The binder covers a broad, mostly helical surface of the flagellar secretion chaperone FliS from Pseudidiomarina, where hydrophobic patches lie among charged side chains and short loops. It is a 67-residue minibinder with three helices.

Target sequence: MYGMRGAAAYGRVNVESHVLSASPHKLIELLFENCLRQIKTARVHLEQKQISAKGEAIGKALDIVNQGLLAAVDKDKGGEVAERLESLYLYVGELLVQANLRNDASKLDTAETILSQLAGAWKEIATEAAEA

Starting binder: VSILRDFSLEEIEEIRERAREELARYASAEVARRKLDEVAERLLRKYGIKNAEDAIRVAREQAEREQ

All structures and binding outcomes here are computed, not measured. Each trial makes its edits in the parent sequence, meaning the best binder so far.

## Trial 1: positions 19 and 23

Changing alanine 19 to glycine and leucine 23 to phenylalanine is predicted to be beneficial. In helix 1, Leu23 rests on target Trp122, whereas the larger Phe23 lies against target Val73, Asp74, Gly78, Val81, Ala82 and Leu85. Ala19 packs against target Ile28, which Gly19 only grazes. The ring may fill this largely nonpolar patch while glycine makes room, but neither edit is tested alone. Both are carried forward.

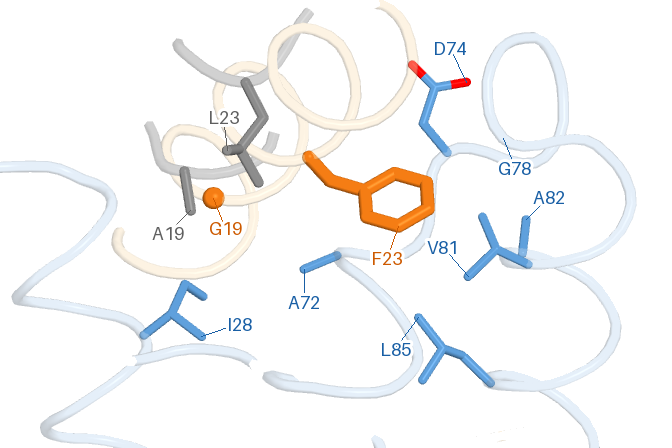
Leucine 23 to phenylalanine and alanine 19 to glycine, old side chains in gray and new in orange, with target residues including Ile28, Val81 and Leu85 in blue. These views use one predicted model apiece and draw its polar contacts as dashes; some don't hold up in repeat predictions, and the text doesn't count them.

## Trial 2: positions 7 and 31

In the modelled complex, the variant with phenylalanine 7 to tyrosine and valine 31 to isoleucine binds far less favorably than the parent sequence. Phe7, in the binder's opening loop, sits on target Leu30, Leu31 and Asn34, and Val31 in helix 2 touches target Glu128. An added hydroxyl could be costly beside leucines, but the variant cannot be placed reliably, so that is conjecture.

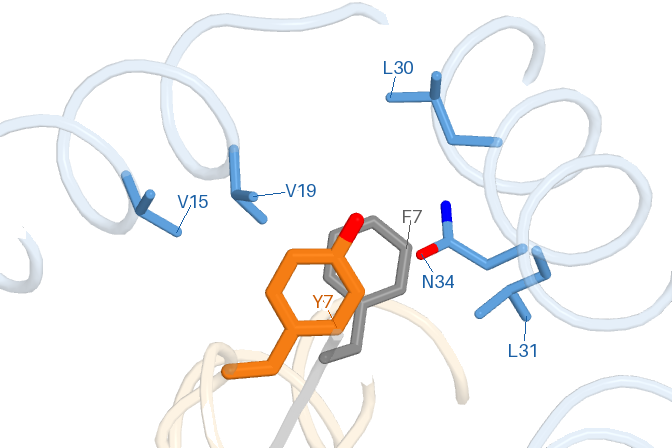
Phenylalanine 7 to tyrosine, overlaid on the parent pose near target Leu30, Leu31 and Asn34.

## Trial 3: positions 31 and 60

The predicted outcome of valine 31 to methionine with arginine 60 to glutamate is a large loss of binding. Arg60 in helix 3 forms a salt bridge with target Glu94, and Glu60 puts a negative charge beside that same carboxylate. Repulsion is a likely cause, although Met31 also gives up valine's contact with target Glu128.

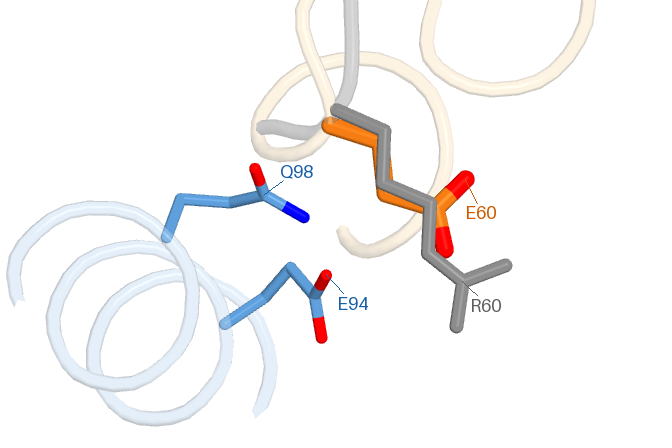
Arginine 60 to glutamate, with target Glu94 and Gln98.

## Trial 4: positions 4 and 16

With leucine 4 to phenylalanine and arginine 16 to glutamine in place, the binder is expected to bind worse. The backbone of loop residue Leu4 hydrogen-bonds to target Arg37, while Phe4 finds no lasting partner. In helix 1, Gln16 keeps arginine's packing against target Gly68, Ala71 and Ala72 but drops its hydrogen bonds to Gln67. Either loss could matter.

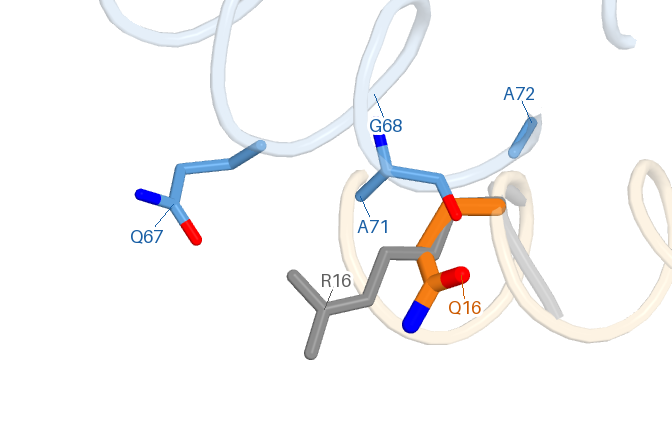
Arginine 16 to glutamine, with target Gln67, Gly68, Ala71 and Ala72.

## Trial 5: positions 20 and 44

Carrying arginine 20 to tyrosine and leucine 44 to tryptophan, the binder forms a far weaker predicted interaction than the parent sequence. Arg20 in helix 1 lies against target Ala72 and Asp74, and Leu44 in helix 2 fits among target Arg84, Ser87 and Leu88. Bulky rings may crowd these sites, but there is no dependable pose to check.

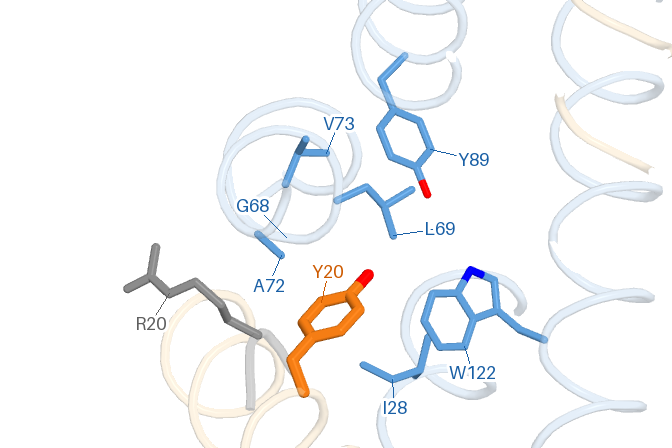
Arginine 20 to tyrosine, with target residues including Ala72, Val73 and Tyr89.

## Trial 6: positions 7 and 16

After phenylalanine 7 to leucine and arginine 16 to glutamine, the modelled grip on the target is looser. Leu7 still touches target Asn34 but loses the ring's contacts with target Leu30 and Leu31. Gln16 trades hydrogen bonding to target Gln67 for a bond to the Ala71 backbone. Reduced hydrophobic cover and altered hydrogen bonding may both contribute.

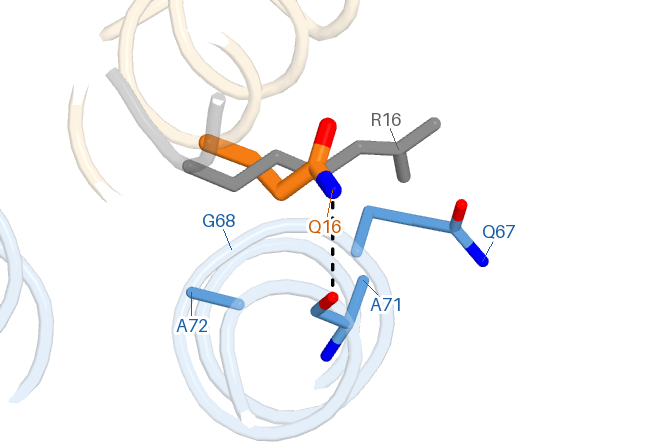
Arginine 16 to glutamine, beside target Gln67 and Ala71.

## Trial 7: positions 23 and 63

The computed verdict on phenylalanine 23 to histidine with alanine 63 to threonine is strongly detrimental. His23 leaves the target patch around Val73, Val81 and Leu85 for Trp122, perhaps because a polar ring suits that patch poorly. In helix 3, Thr63 meets target Arg102 and Lys107, which alanine only brushes, but any benefit is evidently outweighed.

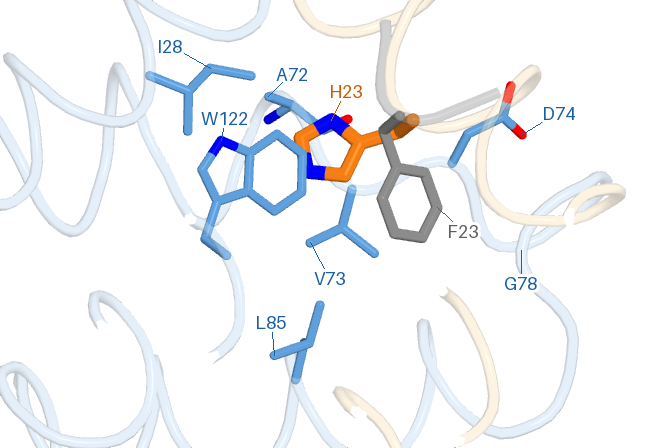
Phenylalanine 23 to histidine, with target Val73, Leu85 and Trp122.

## Trial 8: positions 12 and 66

In simulation, the variant with isoleucine 12 to valine and glutamate 66 to valine binds much less favorably than the parent sequence. The shorter Val12 in helix 1 keeps target Ile64 and Gln67 but loses Asp63. In the binder's tail, Glu66 hydrogen-bonds to target Ser106 and pairs with target Lys107. Valine's side chain can do neither, so the cost may come from both ends of the binder.

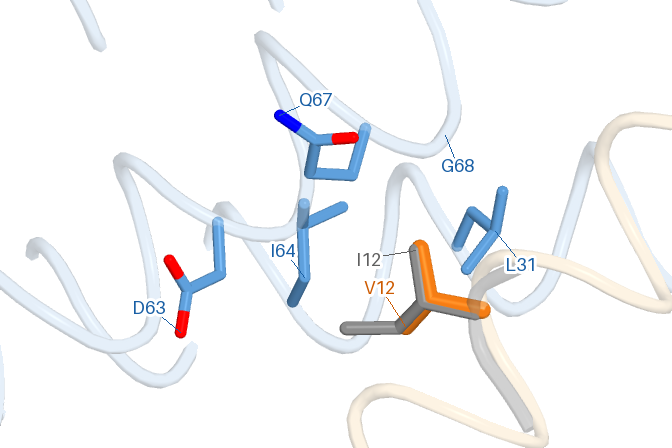
Isoleucine 12 to valine, with target Asp63, Ile64 and Gln67.

## Trial 9: positions 26 and 55

The result of tyrosine 26 to arginine with alanine 55 to glutamine is a large loss in predicted engagement. Tyr26 in helix 1 nestles against target His25, Trp122 and Ile125, and Ala55 in helix 3 sits close to target Ser87 and Tyr91. Lost aromatic packing or crowding at the alanine could be responsible, though the variant's placement is too uncertain to tell.

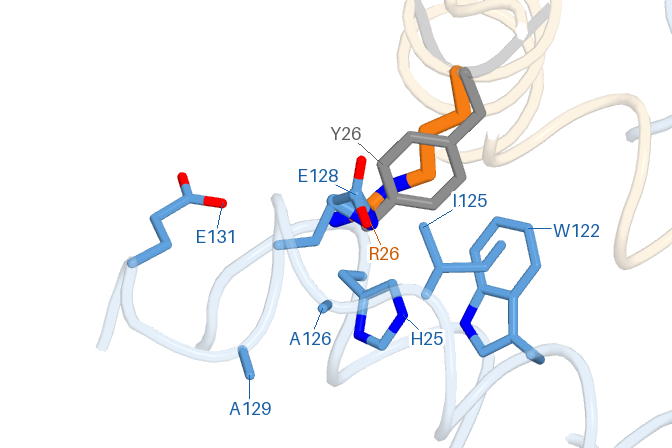
Tyrosine 26 to arginine, with target His25, Trp122 and Ile125.

## Trial 10: positions 16 and 22

With arginine 16 to glutamine and glutamate 22 to isoleucine in place, the binder is predicted to bind far better. Ile22 in helix 1 touches the same target residues as glutamate, Pro24, His25 and Trp122, and a hydrocarbon plausibly suits those rings better than a charge. Gln16 keeps a hydrogen bond to the target's Gln67 backbone but not to its side chain.

The binder's opening loop also shifts: Ile3 and Leu4 gain target Ile64, while Asp6 releases target Arg37 and Gln38. Gln16 appears in the losing trials 4 and 6, which hints at Ile22 or the combination without isolating either. Both edits are carried forward.

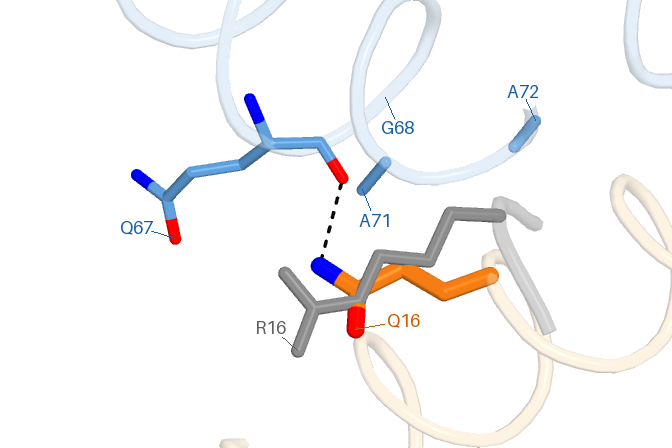
Arginine 16 to glutamine, near target Gln67, Gly68, Ala71 and Ala72.

## Trial 11: positions 4 and 52

Carrying leucine 4 to phenylalanine and alanine 52 to proline, the binder roughly matches the parent sequence in predicted binding. Phe4 adds target Leu31, Asp63 and Gly68 to leucine's Ile64 and Gln67, but binder Ile3 loses target Ile64. Pro52 in helix 3 has no amide hydrogen, and alanine's backbone bond to target Ser87 disappears. Gains and losses may cancel, and neither edit is kept.

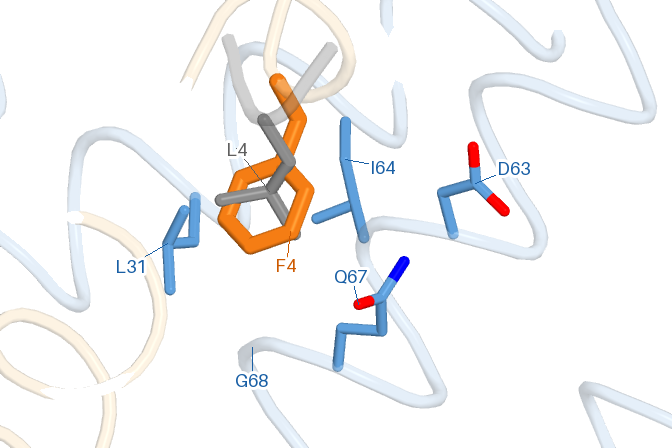
Leucine 4 to phenylalanine, with target Leu31, Ile64 and Gln67.

## Trial 12: positions 4 and 23

With leucine 4 to phenylalanine and phenylalanine 23 to leucine, the computed grip is much looser. Phe4 sits much as in trial 11, though without target Leu31. Leu23 keeps target Val73 and Leu85 and gains Trp122, but loses Asp74, Val81 and Ala82. Together with trials 1 and 7, this suggests that the patch prefers phenylalanine.

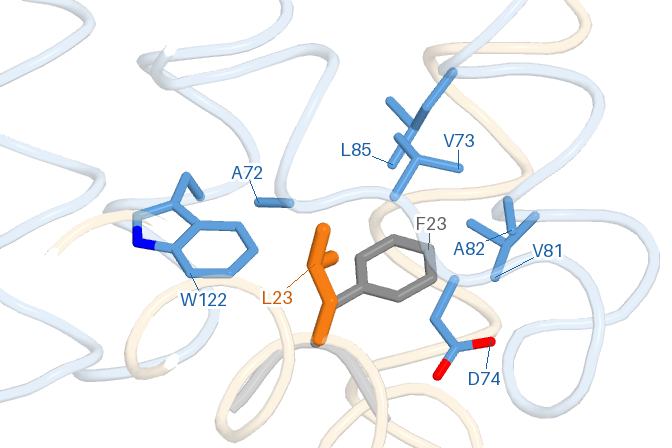
Phenylalanine 23 to leucine, with target Val73, Val81, Leu85 and Trp122.

## Trial 13: positions 47 and 63

Changing tyrosine 47 to glutamine and alanine 63 to proline is predicted to be largely inconsequential. In helix 2, Gln47 loses tyrosine's contact with target Thr110 but keeps Tyr91 and Ile114, and a new hydrogen bond to target Tyr91 may compensate. Pro63, like alanine, only skims the target near Lys107. The parent sequence stays.

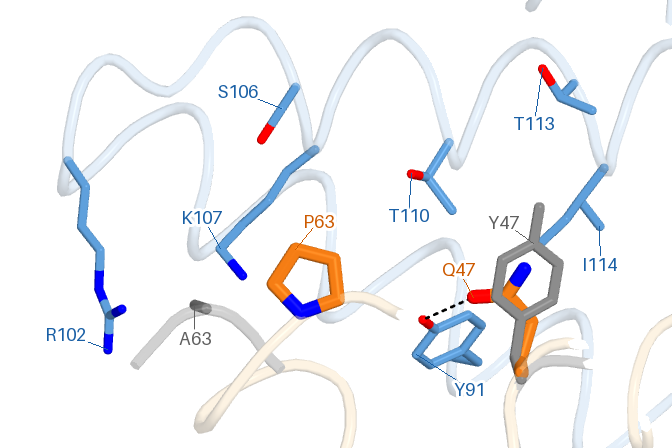
Tyrosine 47 to glutamine and alanine 63 to proline, with target Tyr91, Lys107 and Ile114.

## Trial 14: positions 32 and 55

Modelled with the target, the variant with alanine 32 to leucine and alanine 55 to tryptophan binds far less favorably. Ala32 in helix 2 faces target Ile125, and Ala55 faces target Ser87, Leu90 and Tyr91. Where a methyl group already reaches the target, larger side chains may force the helices apart, though no trustworthy pose emerges to confirm it.

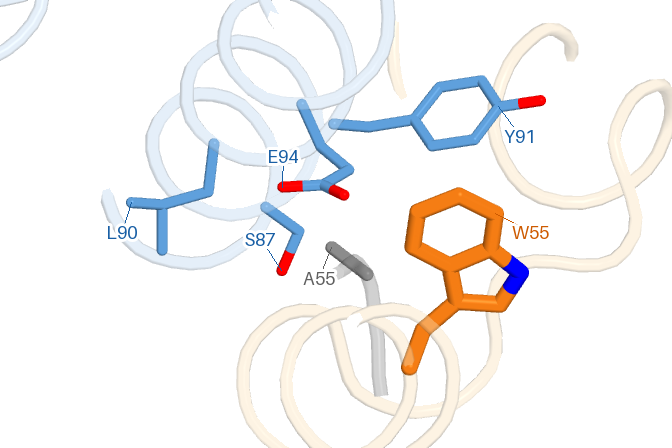
Alanine 55 to tryptophan, with target Ser87, Leu90, Tyr91 and Glu94.

## Trial 15: positions 20 and 35

The computed outcome of arginine 20 to methionine with lysine 35 to histidine is a large loss. Met20 stays against target Ala72 and Asp74 but lacks Arg20's hydrogen bonds to the target backbone at Ala71 and Ala72. In helix 2, Lys35 forms salt bridges with target Glu124 and Glu128, which the mostly neutral histidine replaces with a hydrogen bond to Glu124. Both edits probably weaken polar anchoring.

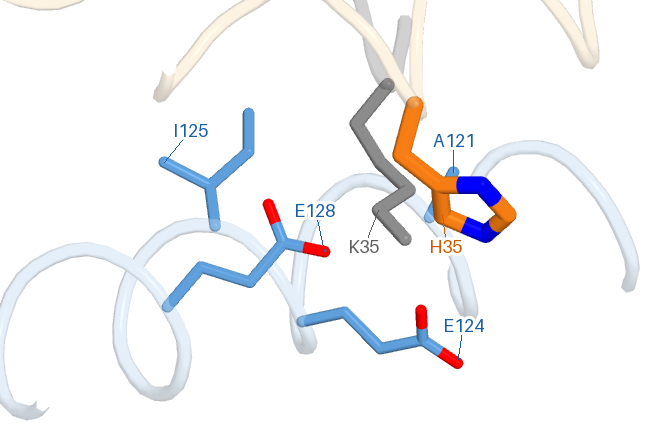
Lysine 35 to histidine, with target Ala121, Glu124 and Glu128.

## Trial 16: positions 33 and 56

With arginine 33 to glutamate and isoleucine 56 to methionine, the binder is expected to bind far worse. Glu33 in helix 2 touches target Val81 just as arginine does. In helix 3, Ile56 rests on target Glu94, which Met56 hardly reaches. Some contacts of the binder's opening loop also go, but these modest changes do not explain so large a drop.

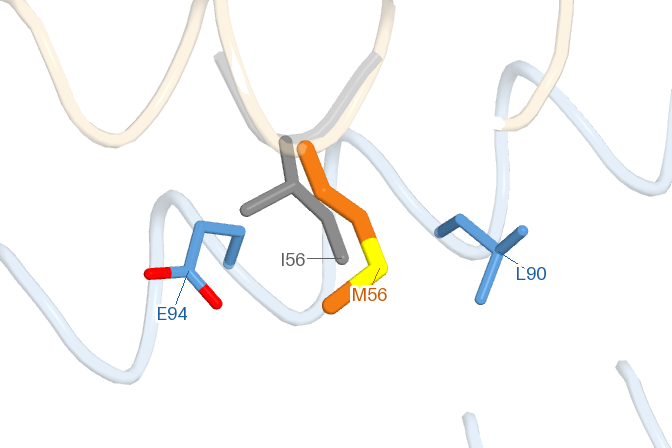
Isoleucine 56 to methionine, with target Leu90 and Glu94.

## Trial 17: positions 18 and 35

Carrying arginine 18 to glutamine and lysine 35 to asparagine, the binder makes a much weaker modelled interaction. Arg18 in helix 1 hydrogen-bonds to the target backbone at Leu20 and Ala22, whereas Gln18 simply leans on target Pro24. Asn35 hydrogen-bonds to target Glu124 but loses lysine's salt bridges. The shorter, neutral side chains seem to lack the necessary reach and charge.

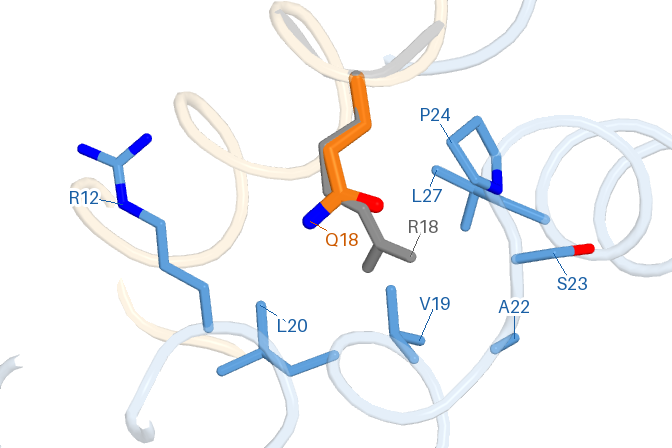
Arginine 18 to glutamine, with target Leu20, Ala22 and Pro24.

## Trial 18: positions 7 and 20

After phenylalanine 7 to arginine and arginine 20 to isoleucine, the predicted grip is far looser. In this parent sequence, Phe7 covers target Glu16, Val19 and Leu20, and Arg20 bonds to the target backbone at Ala71 and Ala72. A charge on a mostly nonpolar patch and the removal of a hydrogen-bonding side chain could each hurt, but the variant has no credible pose to inspect.

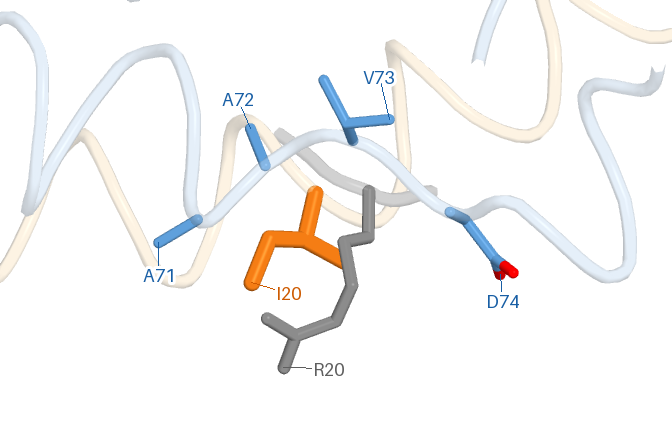
Arginine 20 to isoleucine, with target Ala71, Ala72, Val73 and Asp74.

## The resulting design

The best design comes from trial 10 and is predicted to bind far better than the start. It combines arginine 16 to glutamine, alanine 19 to glycine, glutamate 22 to isoleucine and leucine 23 to phenylalanine.

Final binder: VSILRDFSLEEIEEIQERGREIFARYASAEVARRKLDEVAERLLRKYGIKNAEDAIRVAREQAEREQ

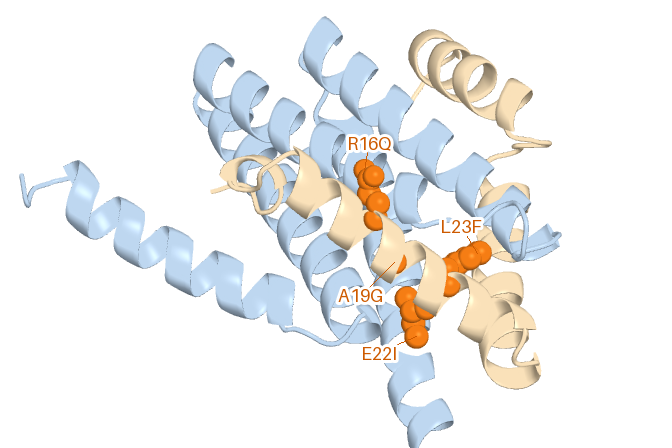
The final complex, with the target pale blue, the binder pale orange and the side chains that differ from the start as orange spheres.

## What this target wants

Because the edits come in pairs, each positional preference is an inference. On binder helix 1, the predictions favor a hydrophobic cluster: Ile22 against target Pro24 and Trp122, Phe23 on target Val73, Val81 and Leu85, and Tyr26 by target His25 and Ile125. They also favor keeping binder Phe7 in the opening loop and Leu44 on helix 2.

Around that packing, they favor long, positively charged binder side chains: Arg18 and Arg20 reaching the target backbone, Lys35 between target Glu124 and Glu128, and Arg60 beside target Glu94. Binder positions 19, 32 and 55 appear suited to small residues, while 47 and 63 show some tolerance.

The predictions argue against placing an acid next to target Glu94, neutralizing those basic anchors, replacing binder Phe23 with something smaller or polar, and adding bulk where the helices already meet closely.